How does a helix get a grip on a surface where greasy side chains lie among charged groups and the exposed backbone of loops? Burying hydrocarbon is favorable, but every polar group stripped of its water needs a new partner. That is the problem we face on serine/arginine repetitive matrix protein 1.

Here is the target: METAERFRAAVEKRDLAALEDLFAEDIRLYSPVKFTPFEGRRMVMGLFGVLLRTFEDLRYVGYFEGAAETSSDGQEAPSAILPFRAVVNGRQIHGIDLLQFDGAGRVKEFTVMVRPQSAVQALGQAVLDGLVADGLVPGPGTAPA

And here is our starting minibinder, 63 residues long: SDEDTDLRFQMMLQYAKSALRDAEVAAETGGGEARRNARRQKRALERVERDYEAFLRRWRRRQ

A model of the two together, with the target as the first chain:
Amino acid sequence: METAERFRAAVEKRDLAALEDLFAEDIRLYSPVKFTPFEGRRMVMGLFGVLLRTFEDLRYVGYFEGAAETSSDGQEAPSAILPFRAVVNGRQIHGIDLLQFDGAGRVKEFTVMVRPQSAVQALGQAVLDGLVADGLVPGPGTAPA
Amino acid sequence: SDEDTDLRFQMMLQYAKSALRDAEVAAETGGGEARRNARRQKRALERVERDYEAFLRRWRRRQ
């Protein structure tokens, strides 16, 4: 799908502006570490700012397309799966990105799956640290500065 | 800017509410650790709410 190819290109170039153009305003991102999604284009773009500086050697290694029910309302949507490889703090990451598109072809849902368990833990901690550093989530036990 | 700070508070509030929601669901069937975590997330949300309220009062005074 055209949007999936643009997404891959934008990620590989670390082009945040291009990514923002591909996301629906009400996009939901389902992370591998918390059940409740990140909601809204502003929040998801903040997350991608952290993700793109956190992943080392990020590359997509495959492509699948089809249709699947969304997590939000169970409606079938055009969908793409992009398997990827990366490194976080010296630990290898095997992952897949599931992208699901709205009627305008923008990404309305984004689901990330990661293996193994130690990689999920390393990624989750690194992303949380980055979100705290950027002032996008509260730090442990303290108010923001 | 005050507008940027407001947006950051809104995102922190979204995150803290979602963390509490996840923790409360886990505590419904979990043990003492799950309940302790739910209390921690509730306190974190309350801290964000207080700080945002204080920020909004300062912002209003500057206008």

Every structure and binding outcome I describe is computed, not measured. Each variant is compared with the parent sequence, meaning the best design so far, and mutations are always in the binder.

We begin with R8N/F9M/A16V, in the first helix. R8 hydrogen-bonds to the backbone of target D134, F9 has no consistent partner, and A16 grazes target P138. Versus the parent sequence, this variant is predicted to be a far weaker binder. It cannot be placed reliably on the target, so I can only suggest that asparagine lacks arginine's reach.

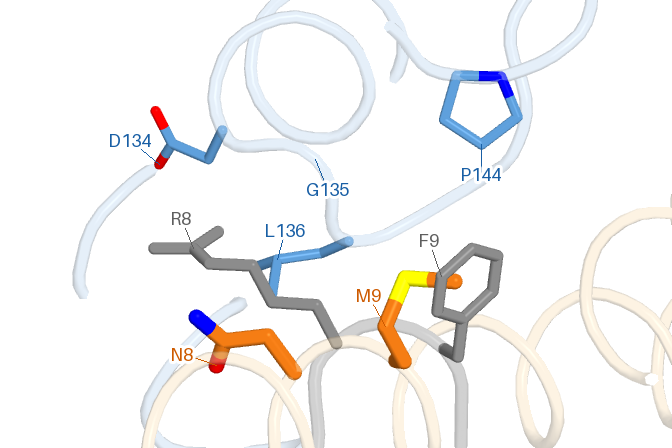
R8N/F9M laid onto the parent's pose near target D134 and L136, with old side chains gray, new ones orange and target residues blue. Dashes in these pictures mark polar contacts in a single prediction; only those that persist from model to model count as bonds in the text.

In L7A/R8E/R47H, R8 changes along with L7, which rests against target R42, and R47, which meets target G141 from the second helix. According to the prediction, it binds worse than the parent sequence. Its position is uncertain, and we cannot single out a cause.

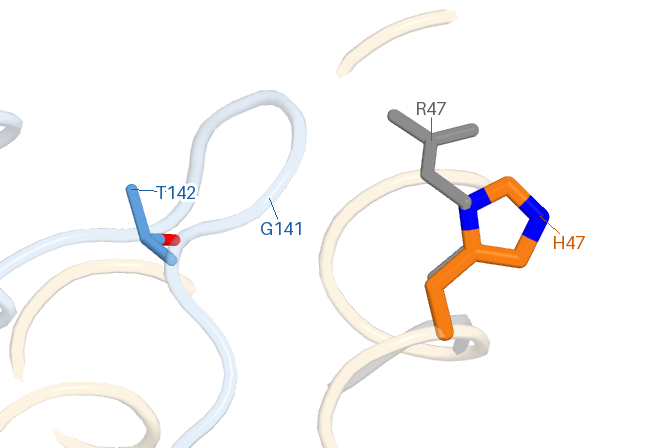
R47H beside target G141 and T142.

Now take L7Y/M11W/D51M. L7 touches target R42, M11 lies against target M43 and L136, and D51 brushes target A143 and P144. Computationally, this binder compares favorably, and it becomes the parent sequence. W11 keeps methionine's partners, adds target F38, R42, G46 and L131, and hydrogen-bonds to the target backbone at R42 and M43. Y7 stays on target R42, and M51 settles against target P144. Filling a hydrophobic hollow with a ring plausibly helps, though all three mutations share the credit.

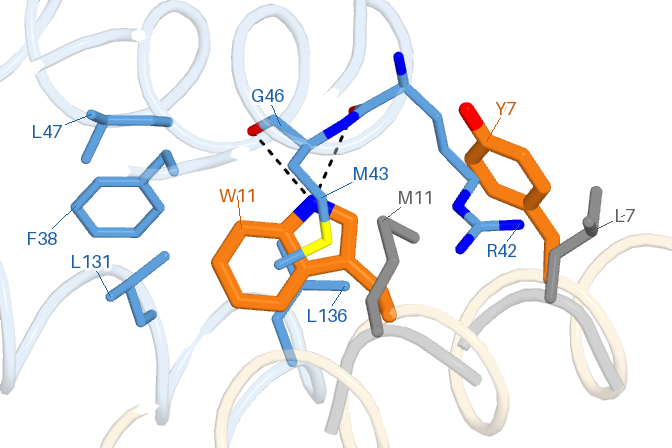
M11W/L7Y among target F38, R42, M43, L131 and L136.

W11F/D22W/R47T changes that ring, along with D22, which forms a salt bridge with target K34 and hydrogen-bonds to target T36, and R47, now skimming target T142. It is expected to bind far more weakly than the parent sequence. No dependable pose emerges, but losing aspartate's polar partnerships could be costly.

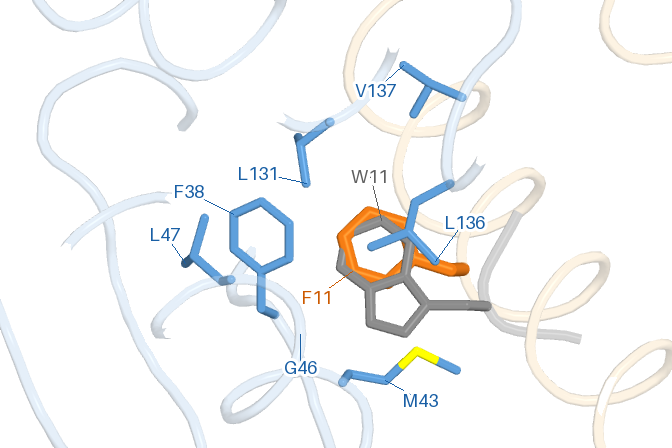
W11F among target F38, M43, L131 and L136.

Y15L/R21N/R47F replaces a tyrosine lying against target K34, F38 and V137, plus arginines that just reach target T36 and T142, respectively. Predicted affinity: sharply worsened. Without a trustworthy pose, my inference is that leucine cannot cover the surface that the ring does.

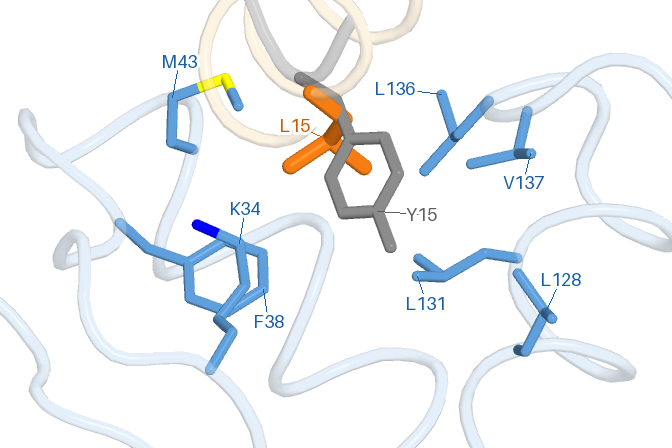
Y15L laid onto the parent's pose near target K34, F38 and V137.

Y7L, alone, changes the tyrosine resting on target R42. Versus the parent sequence, it is modelled as much the weaker binder, and its placement is unclear. In this W11 background, tyrosine seems to help hold the helix in position.

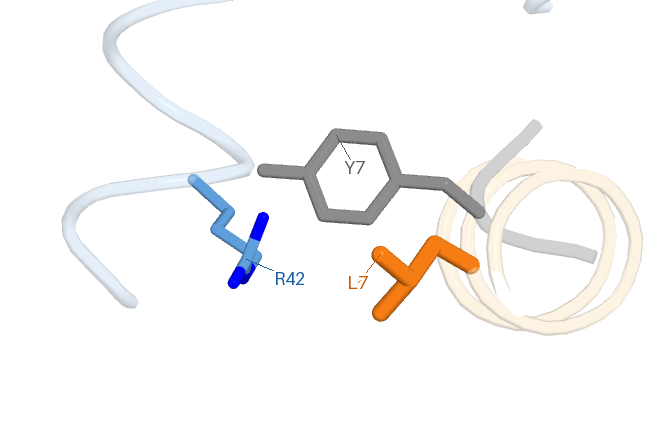
Y7L beside target R42.

Next is W11F by itself, in the hollow lined by target F38, M43, L131 and L136. According to the prediction, it binds better than the parent sequence, and we carry it forward. F11 keeps those partners without tryptophan's hydrogen bonds, while binder Y7 gains one to the backbone of target R42. Perhaps the smaller ring seats more comfortably. The earlier triple's failure therefore points to D22W, R47T or the combination.

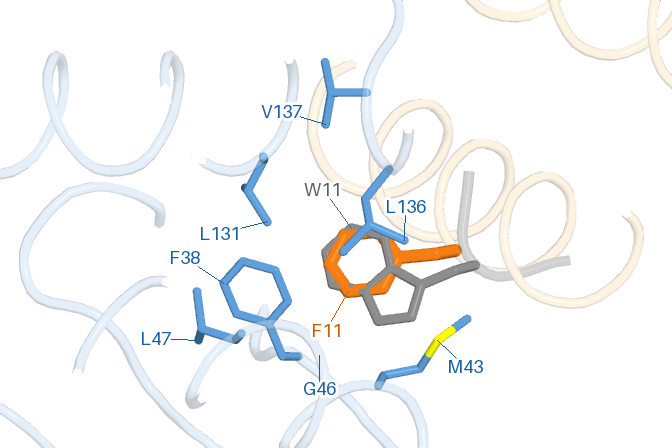
W11F with target F38, M43, G46 and L136.

R8E/M12L/Q14H alters R8, which contacts target D134 through L136; M12, against target L136 through P138; and Q14, which hydrogen-bonds to the backbone of target E39 and touches target M43. Computationally, it compares very unfavorably with the parent sequence. There is no reliable pose, though glutamate might be repelled by target D134.

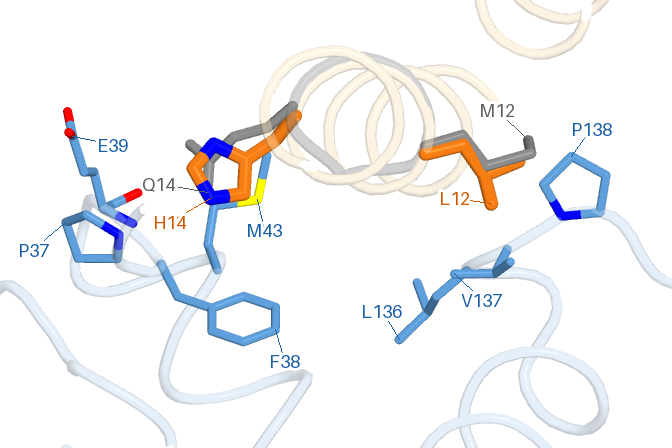
Q14H/M12L laid onto the parent's pose near target E39, M43, L136 and P138.

Q14V exchanges only the glutamine bonded to target E39. This variant is predicted to bind more weakly than the parent sequence. Valine meets target T36, F38 and M43, but binder R8 loses its hydrogen bond to target D134, and binder M12 leaves target L136. The helix apparently shifts, and here the new packing may not repay the losses.

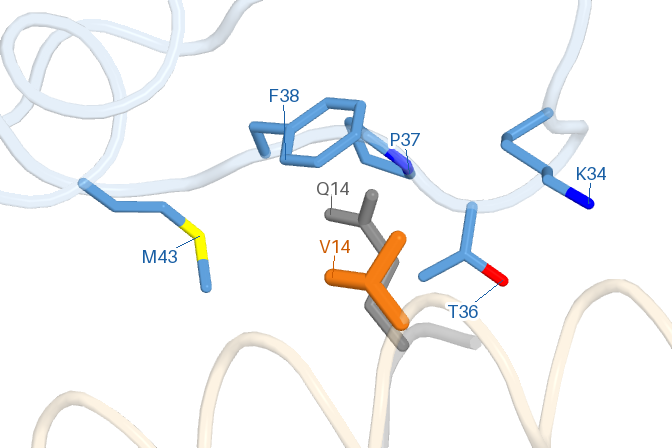
Q14V near target T36, F38 and M43, with the old binder laid onto the new pose.

R8I/M12I/Q14R revisits the side chains along target D134 through P138 and the glutamine at target E39. Modelled affinity: greatly reduced. Branched isoleucines may fit poorly where long, flexible chains lay, but with no credible pose that remains a guess.

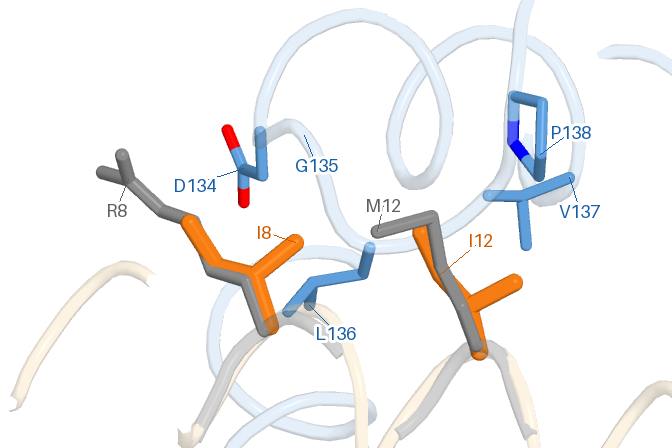
M12I/R8I laid onto the parent's pose along target D134 through P138.

Consider Y7L/Q14V/R21H. Y7 touches target R42 and L136, Q14 target E39 and M43, and R21 target T36. Versus the parent sequence, this is predicted to be the stronger binder, and it takes over as parent. L7 nestles against target R42, M43 and L136, V14 against target T36, F38 and M43, and H21 against target F35. Notice that Y7L and Q14V each lost alone, although Y7L was then paired with W11. Leucine and valine may cooperate around target M43 alongside binder F11, or histidine may tip the balance.

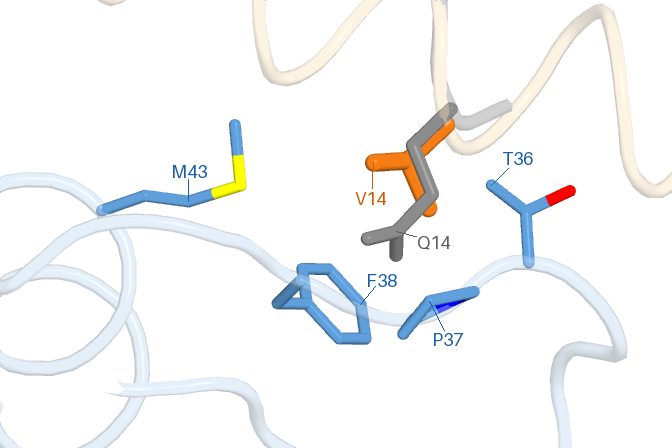
Q14V beside target T36, P37, F38 and M43, with the old binder laid onto the new pose.

In E3D/E24R/R47A, E3 hydrogen-bonds through its backbone to target R42, E24 has no lasting contact, and R47 grazes target P144. According to the prediction, it binds about as well as the parent sequence, which we keep. D3 preserves the bond, as a backbone interaction allows, and neither R24 nor A47 engages the target.

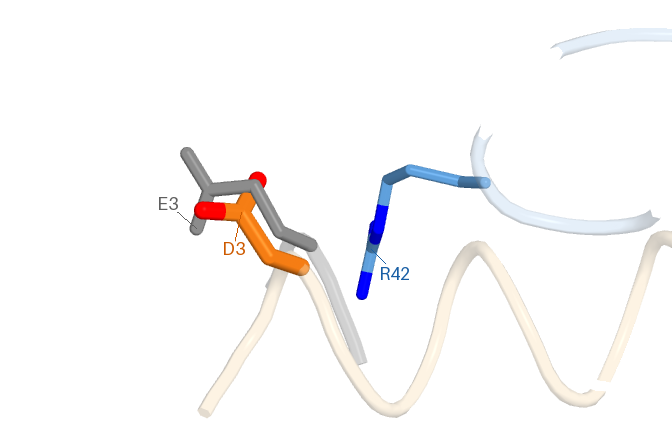
E3D beside target R42.

V14A/H21F/R47K changes the valine on target T36, F38 and M43, the histidine on target F35, and the arginine near target P144. Computationally, it compares unfavorably with the parent sequence. F21 still meets target F35 and K47 has no steady partner, while A14 reaches only target F38. Alanine is plausibly too small.

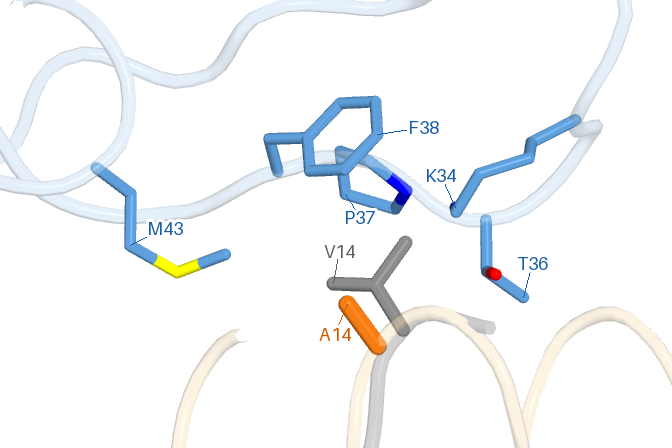
V14A near target T36, F38 and M43.

R8W/V14Q/Y15M replaces that same valine, R8 on target G135 and L136, and Y15, now spanning target K34, F38, L128, L131 and V137. It is expected to show far weaker binding than the parent sequence. W8 finds target L136 and P138, and Q14 keeps target F38 and M43, but M15 scarcely reaches target V137. I suspect the missing ring, consistent with the variant containing Y15L.

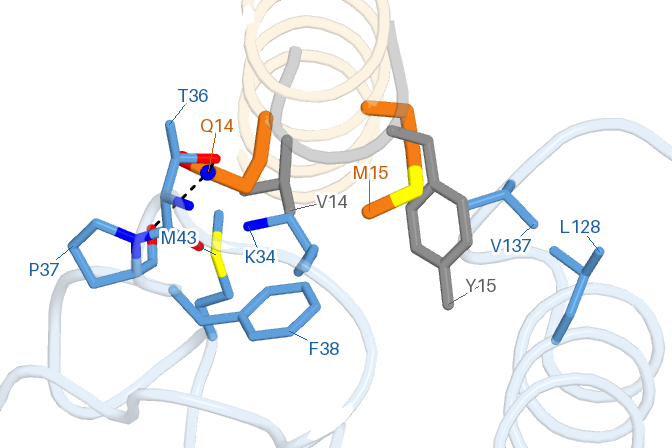
V14Q/Y15M among target K34, F38, M43, L128 and V137.

M51I changes the second-helix methionine resting on target P144. Expected affinity: maintained, so the parent sequence stays. Both I51 and binder M12 lose touch with that proline, suggesting that it contributes little.

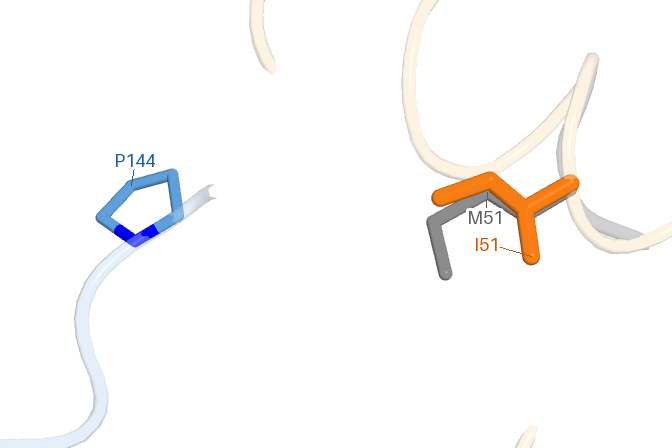
M51I beside target P144.

S18V replaces a serine that touches target K34 and hydrogen-bonds to the backbone of target F35. Versus the parent sequence, it is computed to be the weaker binder. Valine still touches target K34 but has no hydroxyl for the bond, and binder V14, Y15 and K17 lose contacts with the same loop. A small polar group seems better suited to this exposed backbone.

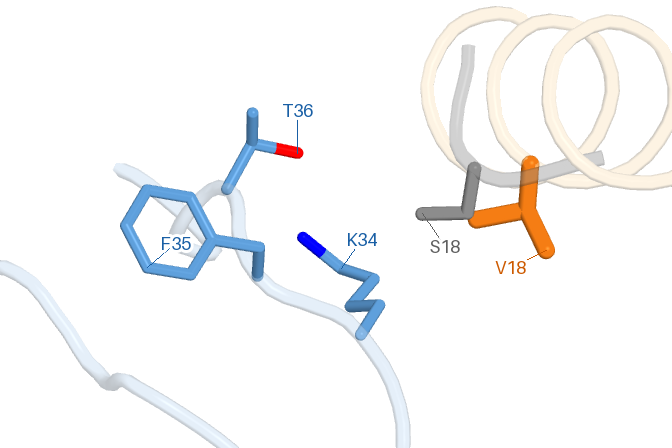
S18V beside target K34, F35 and T36.

R8I/F11T/V14H changes R8 on target G135 and L136, F11 in the hydrophobic hollow, and V14 on target T36, F38 and M43. According to the prediction, it binds far worse than the parent sequence. I8 meets target L136 and P138, and H14 hydrogen-bonds to the backbone of target P37, but T11 retains only target L136 and V137. Emptying much of the hollow likely outweighs the new bond.

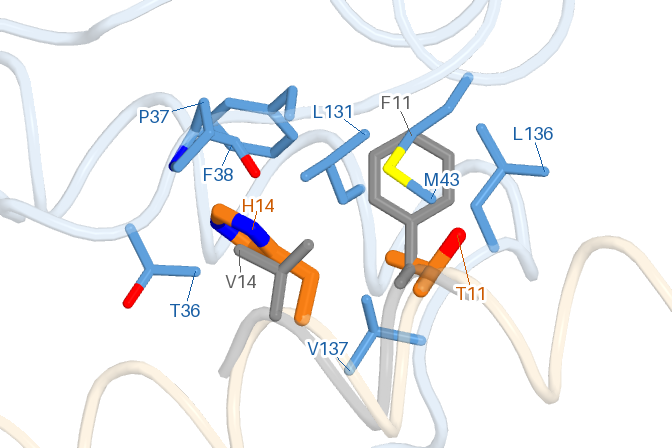
F11T/V14H among target P37, F38, M43, L131 and L136.

So the best design overall is the one reached with Y7L/Q14V/R21H. It differs from the start by M11F/Q14V/R21H/D51M and is predicted to bind far better, with a confidently modelled interface.

Here is its sequence: SDEDTDLRFQFMLVYAKSALHDAEVAAETGGGEARRNARRQKRALERVERMYEAFLRRWRRRQ

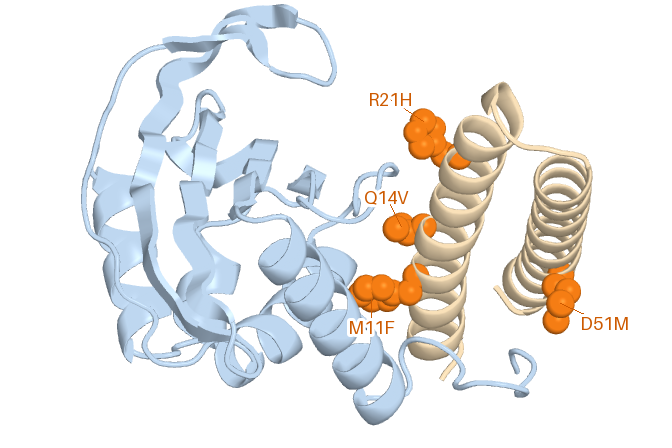
The whole final complex, with the target pale blue, the binder pale orange and side chains that differ from the start as orange spheres.

What does this target want? The predictions favor an interface carried by the binder's first helix and centered on aromatic rings: phenylalanine at 11, against target F38, M43, L131 and L136, and tyrosine at 15, reaching from target K34 to V137. Around them, they favor leucine at 7, valine at 14 and histidine at 21 as a set, with serine at 18 to hydrogen-bond to the loop backbone. Long, flexible R8 and M12 are worth retaining, although neither was changed alone. The binder's side chains at 3, 24, 47 and 51 appear more forgiving.

The predictions argue against giving up either central ring, shrinking position 14 to alanine, or trading the hydroxyl at 18 for a branched hydrocarbon. They also caution against choosing positions 7 and 14 in isolation, because what suits each appears to depend on the rest of the helix.